The target is CutA1, a bacterial divalent ion tolerance protein, with the sequence: MTPYIQVVTTVADRTVAERLAAHLLEQRLAACVQITPCTSWYRWQGAIEQGEEMVCTVKSRRDLFPELCRAVRALHPYEVPEILASPVVDGGESYLHWLEQELRPAKED

The binder is a nanobody (VHH), and its starting sequence is: EVQLVESGGGLVQPGGSLRLSCAASGFKFTFSGMHWVRQAPGKGLEWIGRIDVSGKTDYAPSLKSLVTISRDNSKNTLYLQMNSLRAEDTATYYCVRERQYGLRYELGHWGQGTTVTVSS

The site on the target has a helical side (T15, V16, R19, L20, A74 and L75) and a side formed by strands (S40, Y42, W44, E49 and G51 to E53), with loops supplying A12, D13 and H76 to E79. Residues are numbered sequentially along each chain, not by an antibody scheme. All structures, and the effect of every substitution, are inferred from computational predictions, and none has been measured. Each mutant is made from and compared with the incumbent, the best design up to that point. The first incumbent is the starting nanobody, which the model cannot place on the target with confidence.

The first mutant combines S32F in CDR1 with R104H in CDR3, and it ranks better than the start. The nanobody now takes up a defined position, with F32 resting on target P77 and H104 lying against target Y42 and W44, hydrogen bonded to the tyrosine. Both substitutions set a ring against a ring, which plausibly helps, although their contributions cannot be separated. This mutant becomes the incumbent.

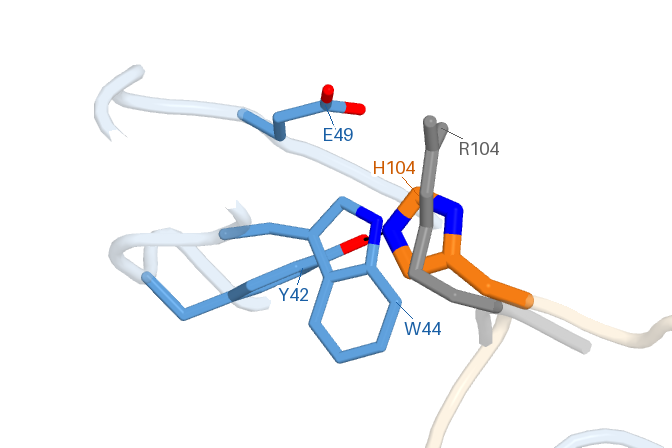
R104H is shown with target Y42, W44 and E49, with the old side chain in gray, the new one in orange and the target residues in blue. The close-ups each come from a single predicted structure, whose polar contacts are dashed; the description keeps to bonds found in a majority of the models.

With L103K and H104L in CDR3, predicted binding is greatly reduced. In the incumbent, L103 covers target A12, Y42 and G51 to E53, whereas the mutant has no reliable placement. Lysine brings a charge to a position that was packing, and leucine at 104 has neither the ring nor the hydrogen bonding of histidine. Either could be responsible, and neither is kept.

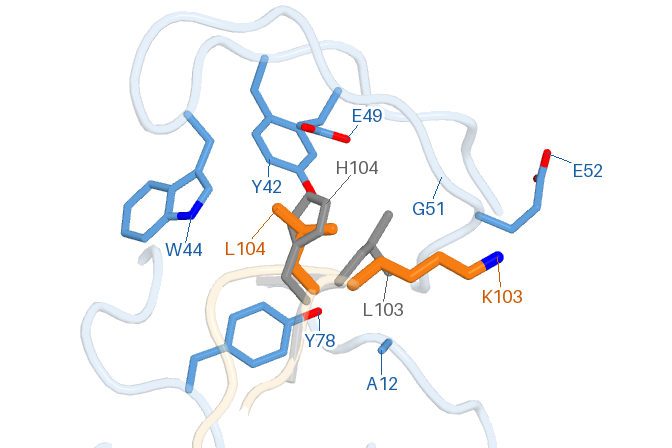
L103K and H104L are shown among target residues including A12, Y42, W44 and E49.

H104N alone also ranks far worse. The histidine's contacts with target Y42 and W44 give way to an uncertain complex. Asparagine can still form hydrogen bonds, so polarity alone seems insufficient here, and the flat imidazole ring probably matters against these two aromatic residues.

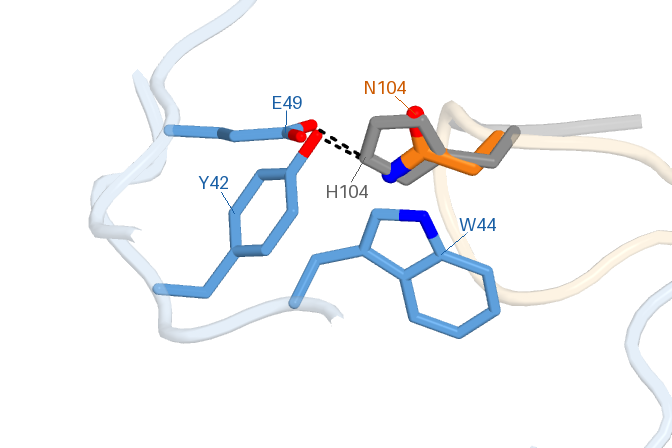
H104N is shown beside target Y42, W44 and E49.

The CDR3 pair R97Y and R99Y makes the nanobody much less likely to bind, by the model. Binder R99 had lain against target E79, which R97 only grazed, and with two tyrosines the model finds no convincing arrangement. The loss of positive charge near the glutamate is one possible cause, and the bulk of the new rings is another.

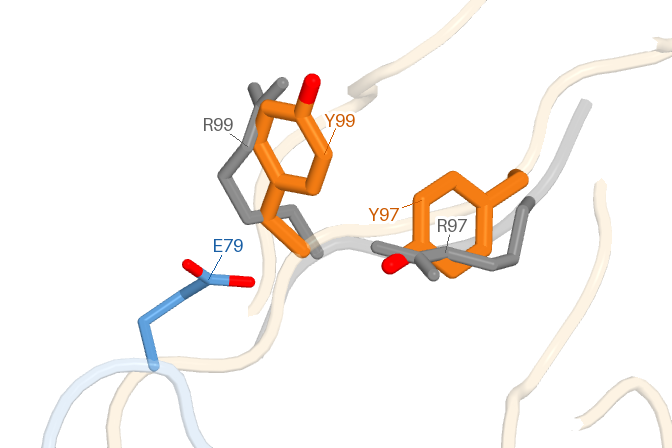
R97Y and R99Y are shown with target E79.

R97K with L103I leaves predicted binding essentially unchanged. The lysine gives up the arginine's marginal contact with target E79, and the isoleucine retains only target E53 from the leucine's broad footprint. Keeping a positive charge at 97 and a sizeable hydrophobic group at 103 appears to be tolerated, but it brings no gain and the incumbent stays.

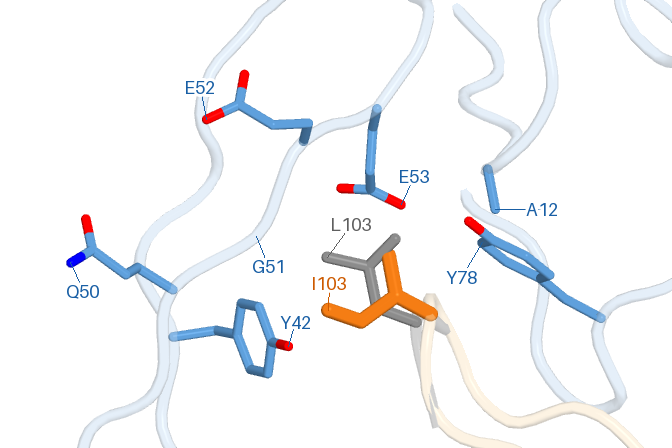
L103I is shown with target A12, Y42, Q50 to E53 and Y78.

The modelled interaction gets weaker with F31L in CDR1 and S54R in CDR2. Binder F31 had been seated among target V16, R19, L20 and L75, with S54 just reaching target T15, and the mutant can no longer be placed with confidence. Leucine may fill the helical patch less well, or arginine may be too large for the serine's position.

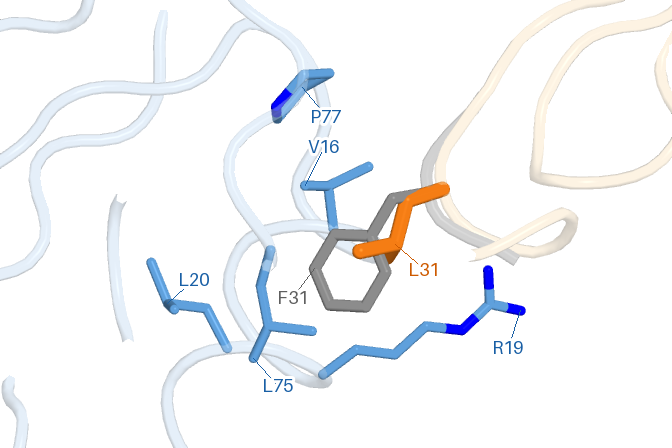
F31L is shown against target V16, R19, L20, L75 and P77.

G102D and L103V together rank far below the incumbent. Binder G102 had made only glancing contact with target Y78, next to the well packed L103, and the mutant yields no dependable complex. An aspartate here may be repelled by nearby target glutamates such as E53, while valine offers less reach than leucine.

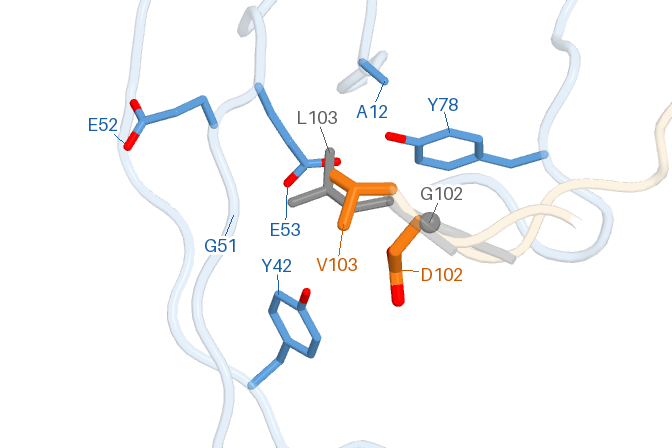
G102D and L103V are shown with target A12, Y42, G51 to E53 and Y78.

The single substitution L103N reduces predicted binding. The packing on target A12, Y42 and G51 to E53 is replaced by an ill-defined interface. Because asparagine is close to leucine in shape but polar, the comparison suggests that this position needs a nonpolar surface, despite the glutamates around it.

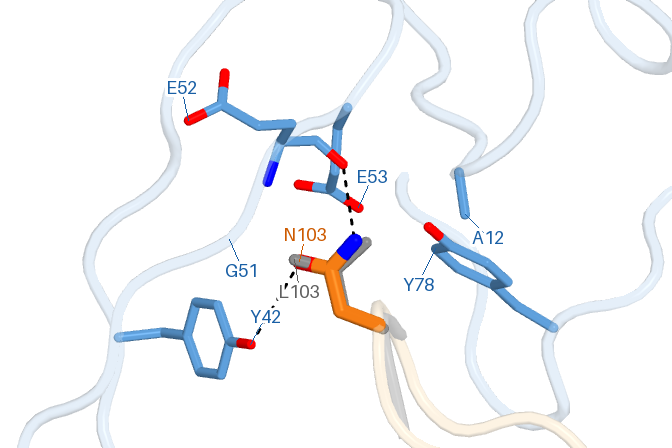
L103N is shown facing target A12, Y42, G51 to E53 and Y78.

G102R with L103F improves predicted binding. Where glycine had no side chain to offer, R102 lies along target Y42 and Y78 and forms a salt bridge with target E53, while F103 covers the same residues as the leucine did. Binder H104 meanwhile loses its contact with target Y42 and gains a hydrogen bond to target E49. Arginine suits a patch that mixes aromatic and acidic residues, although the pairing does not isolate its effect. Both substitutions pass into the new incumbent.

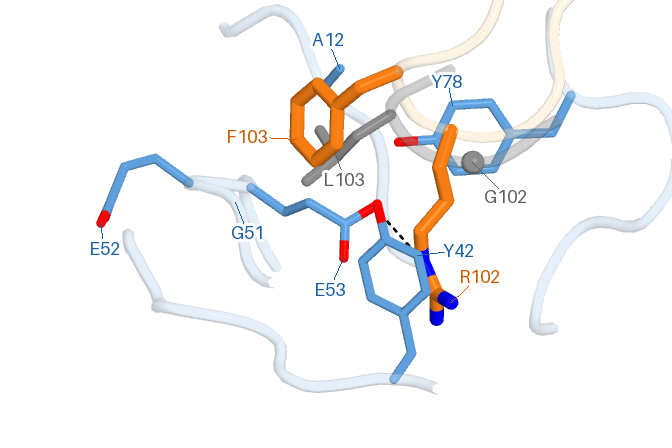
G102R and L103F are shown with target A12, Y42, G51 to E53 and Y78.

Q100W, also in CDR3, ranks worse. The tryptophan preserves the glutamine's packing on target Y78 and the hydrogen bond between its backbone and that of target E79, but it no longer meets target P77. Binder H104 also loses a hydrogen bond that it makes to target W44 in the incumbent, so the larger ring may disturb the seating of the loop.

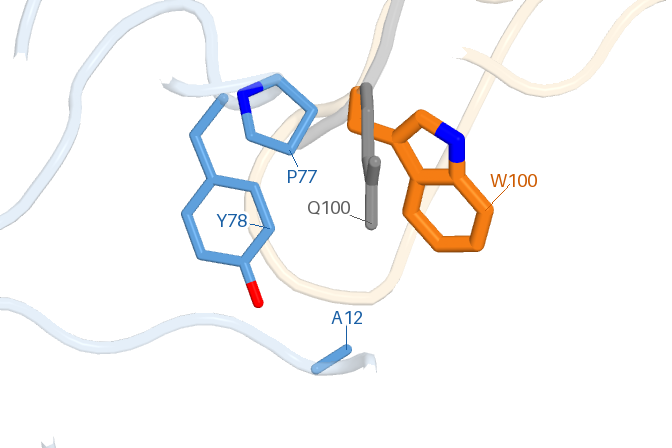
Q100W is shown near target A12, P77 and Y78.

Y101F and R102I weaken the modelled interaction sharply. Binder Y101 had rested on target W44 and E79, and R102 on target Y42, E53 and Y78, but the position of the mutant is uncertain. Isoleucine cannot form the salt bridge to E53, which is a plausible cost, and the missing tyrosine hydroxyl may contribute as well.

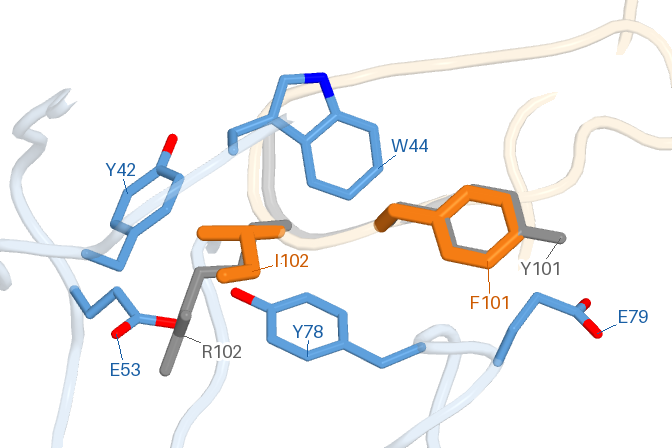
Y101F and R102I are shown with target Y42, W44, E53, Y78 and E79.

K28A in CDR1 makes the nanobody more likely to bind, by the model. Lysine and alanine both touch target L75, so the contacts do not explain the gain, beyond suggesting that a methyl group is enough here. The alanine is carried forward.

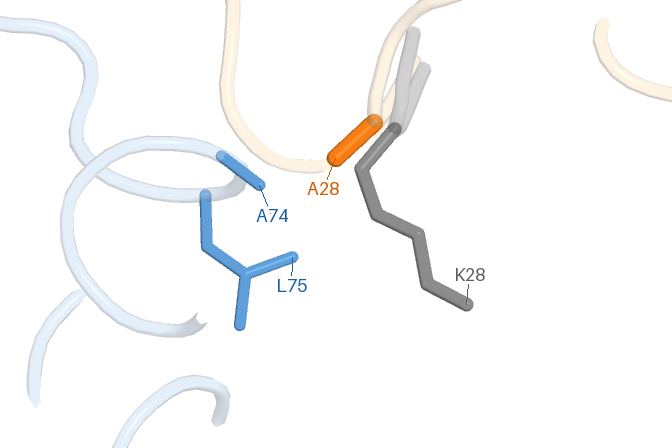
K28A is shown next to target A74 and L75.

Predicted binding falls steeply with R102P and F103G. Proline still meets target Y42 and Y78 and makes a backbone hydrogen bond to Y42, but the salt bridge to target E53 is gone. Glycine reduces the phenylalanine's wide contact to a light touch on Y42. The loop thus still reaches the target but has lost much of its hold on the strands, which probably accounts for the drop.

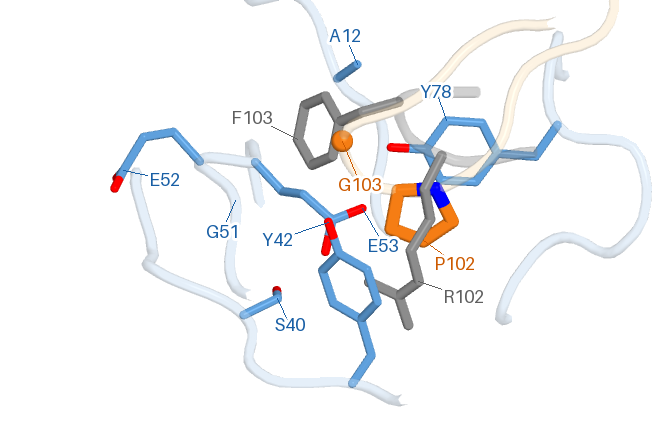
R102P and F103G are shown with target A12, S40, Y42, G51 to E53 and Y78.

The CDR2 mutant carrying V53I and S54I ranks far worse. Binder I53 stays against target D13, T15 and V16 but loses the valine's backbone hydrogen bond to target R19. Binder I54 touches T15 without the hydrogen bond that serine makes to it in the incumbent. Extra hydrophobic bulk seems a poor exchange for these polar contacts.

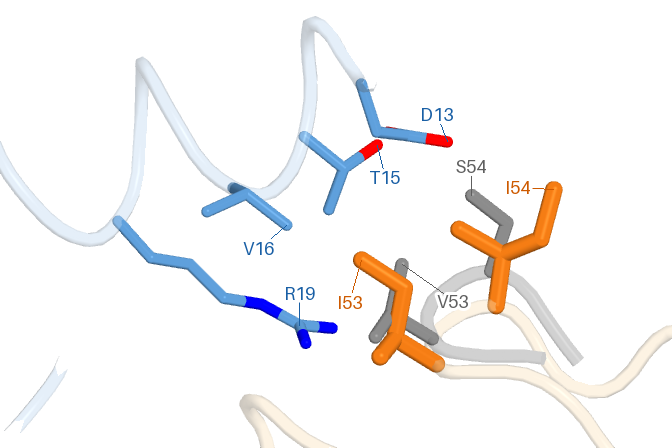
V53I and S54I are shown beside target D13, T15, V16 and R19.

V53W combined with H104I is much less likely to bind, according to the model. No trustworthy complex remains in place of the contacts of V53 on the helical side and of H104 with target W44 and E49. Tryptophan may be too large for the valine's space, and isoleucine cannot reproduce the histidine's hydrogen bonds, so both sides of the interface may suffer.

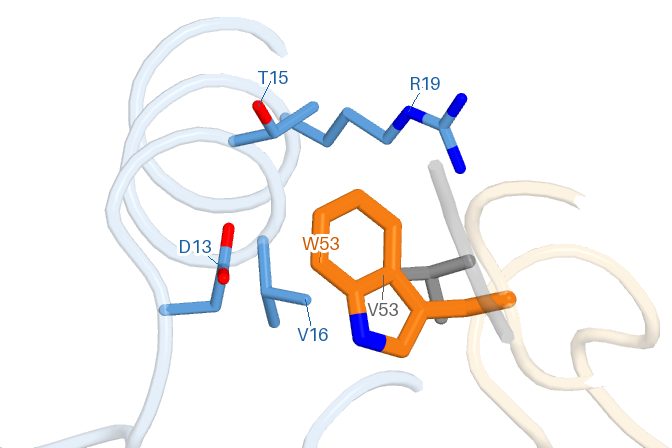
V53W is shown with target D13, T15, V16 and R19.

V53K on its own weakens the modelled interaction. The lysine forms a salt bridge with target D13 but gives up the valine's packing on T15 and V16 and its backbone bond to R19. Elsewhere, binder R97 gains a salt bridge to target E79 and binder Y101 reaches target V80, while binder T30 and F31 lose target R19 and L20, respectively. The new charge pairs apparently do not compensate for a looser fit along the helix.

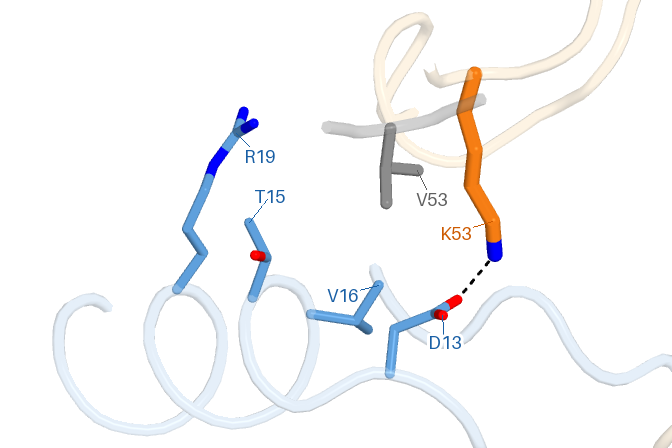
V53K is shown against target D13, T15, V16 and R19.

T30E with V53Y ranks below the incumbent. Binder E30 replaces the threonine's packing and backbone hydrogen bond to target R19 with a salt bridge, and Y53 hydrogen bonds to target D13 while leaving T15, V16 and R19. Binder Y101 gains target V80, but F31 loses target L20 and F103 loses target E52. As with lysine, a longer side chain at 53 accompanies a partial withdrawal from the helix.

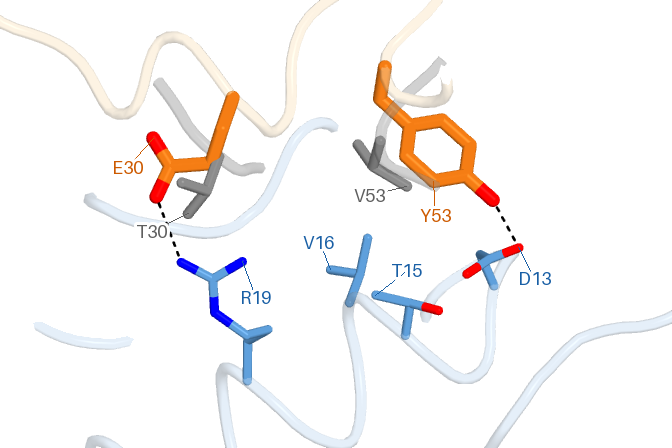
T30E and V53Y are shown with target D13, T15, V16 and R19.

F31D and H104D greatly reduce predicted binding. The incumbent uses F31 on the target's hydrophobic helical patch and H104 on target W44 and E49, and without them the model cannot settle on an orientation. One aspartate would face nonpolar side chains and the other a like charge, so both are likely to be unfavorable.

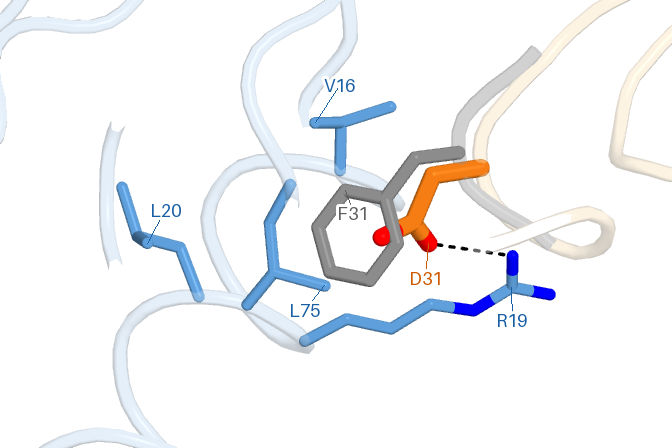
F31D is shown among target V16, R19, L20 and L75.

With F32R and F103L, the modelled interaction gets stronger. Binder R32 rests on target P77 as the phenylalanine did. The restored L103 touches target A12, G51 and E53, without the ring's contacts to Y42 and E52, and binder T30 stops packing on target R19 while keeping its backbone bond. These contacts offer no clear reason for the improvement, which cannot be assigned to either substitution alone. Both are kept.

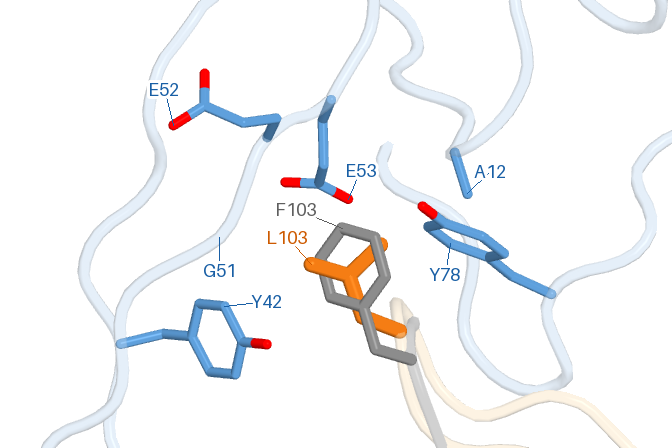
F103L is shown with target A12, Y42, G51 to E53 and Y78.

This mutant is the best design of the series. It differs from the start by K28A, S32R, G102R and R104H, ranks far better, and has a confidently predicted interface. Its sequence is: EVQLVESGGGLVQPGGSLRLSCAASGFAFTFRGMHWVRQAPGKGLEWIGRIDVSGKTDYAPSLKSLVTISRDNSKNTLYLQMNSLRAEDTATYYCVRERQYRLHYELGHWGQGTTVTVSS

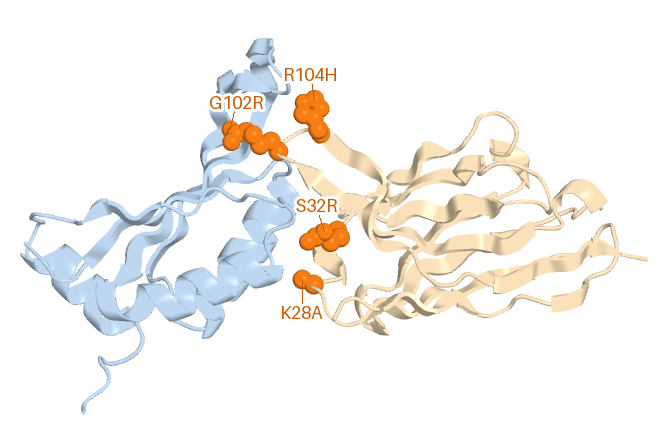
The whole final complex is shown with the target in pale blue, the binder in pale orange and the side chains that differ from the start as orange spheres.

On the helical side of the target, the predictions favor a close fit from CDR1 and CDR2. Binder F31 supplies an aromatic ring to target V16, R19, L20 and L75. A compact valine at 53 and a small, hydrogen bonding serine at 54 sit by target T15, while the backbones of binder T30 and V53 engage R19. Alanine is preferred to lysine at binder position 28, and either phenylalanine or arginine at 32 can cover target P77.

Across the strands and the adjoining loop, the predicted interface rests on CDR3. Binder R99, Q100 and Y101 gather around target E79. The model favors arginine at 102 against target Y42, Y78 and E53, a substantial nonpolar residue such as leucine at 103, and histidine at 104 for packing and hydrogen bonds with target W44 and E49. It disfavors larger residues at binder position 53, tryptophan at 100, a polar residue at 103 and every tested replacement of H104, and the mutants lacking F31 or giving up R102 also rank worse, though always alongside a second substitution. Added salt bridges are not favored when they come at the expense of packing and backbone hydrogen bonds along the helix.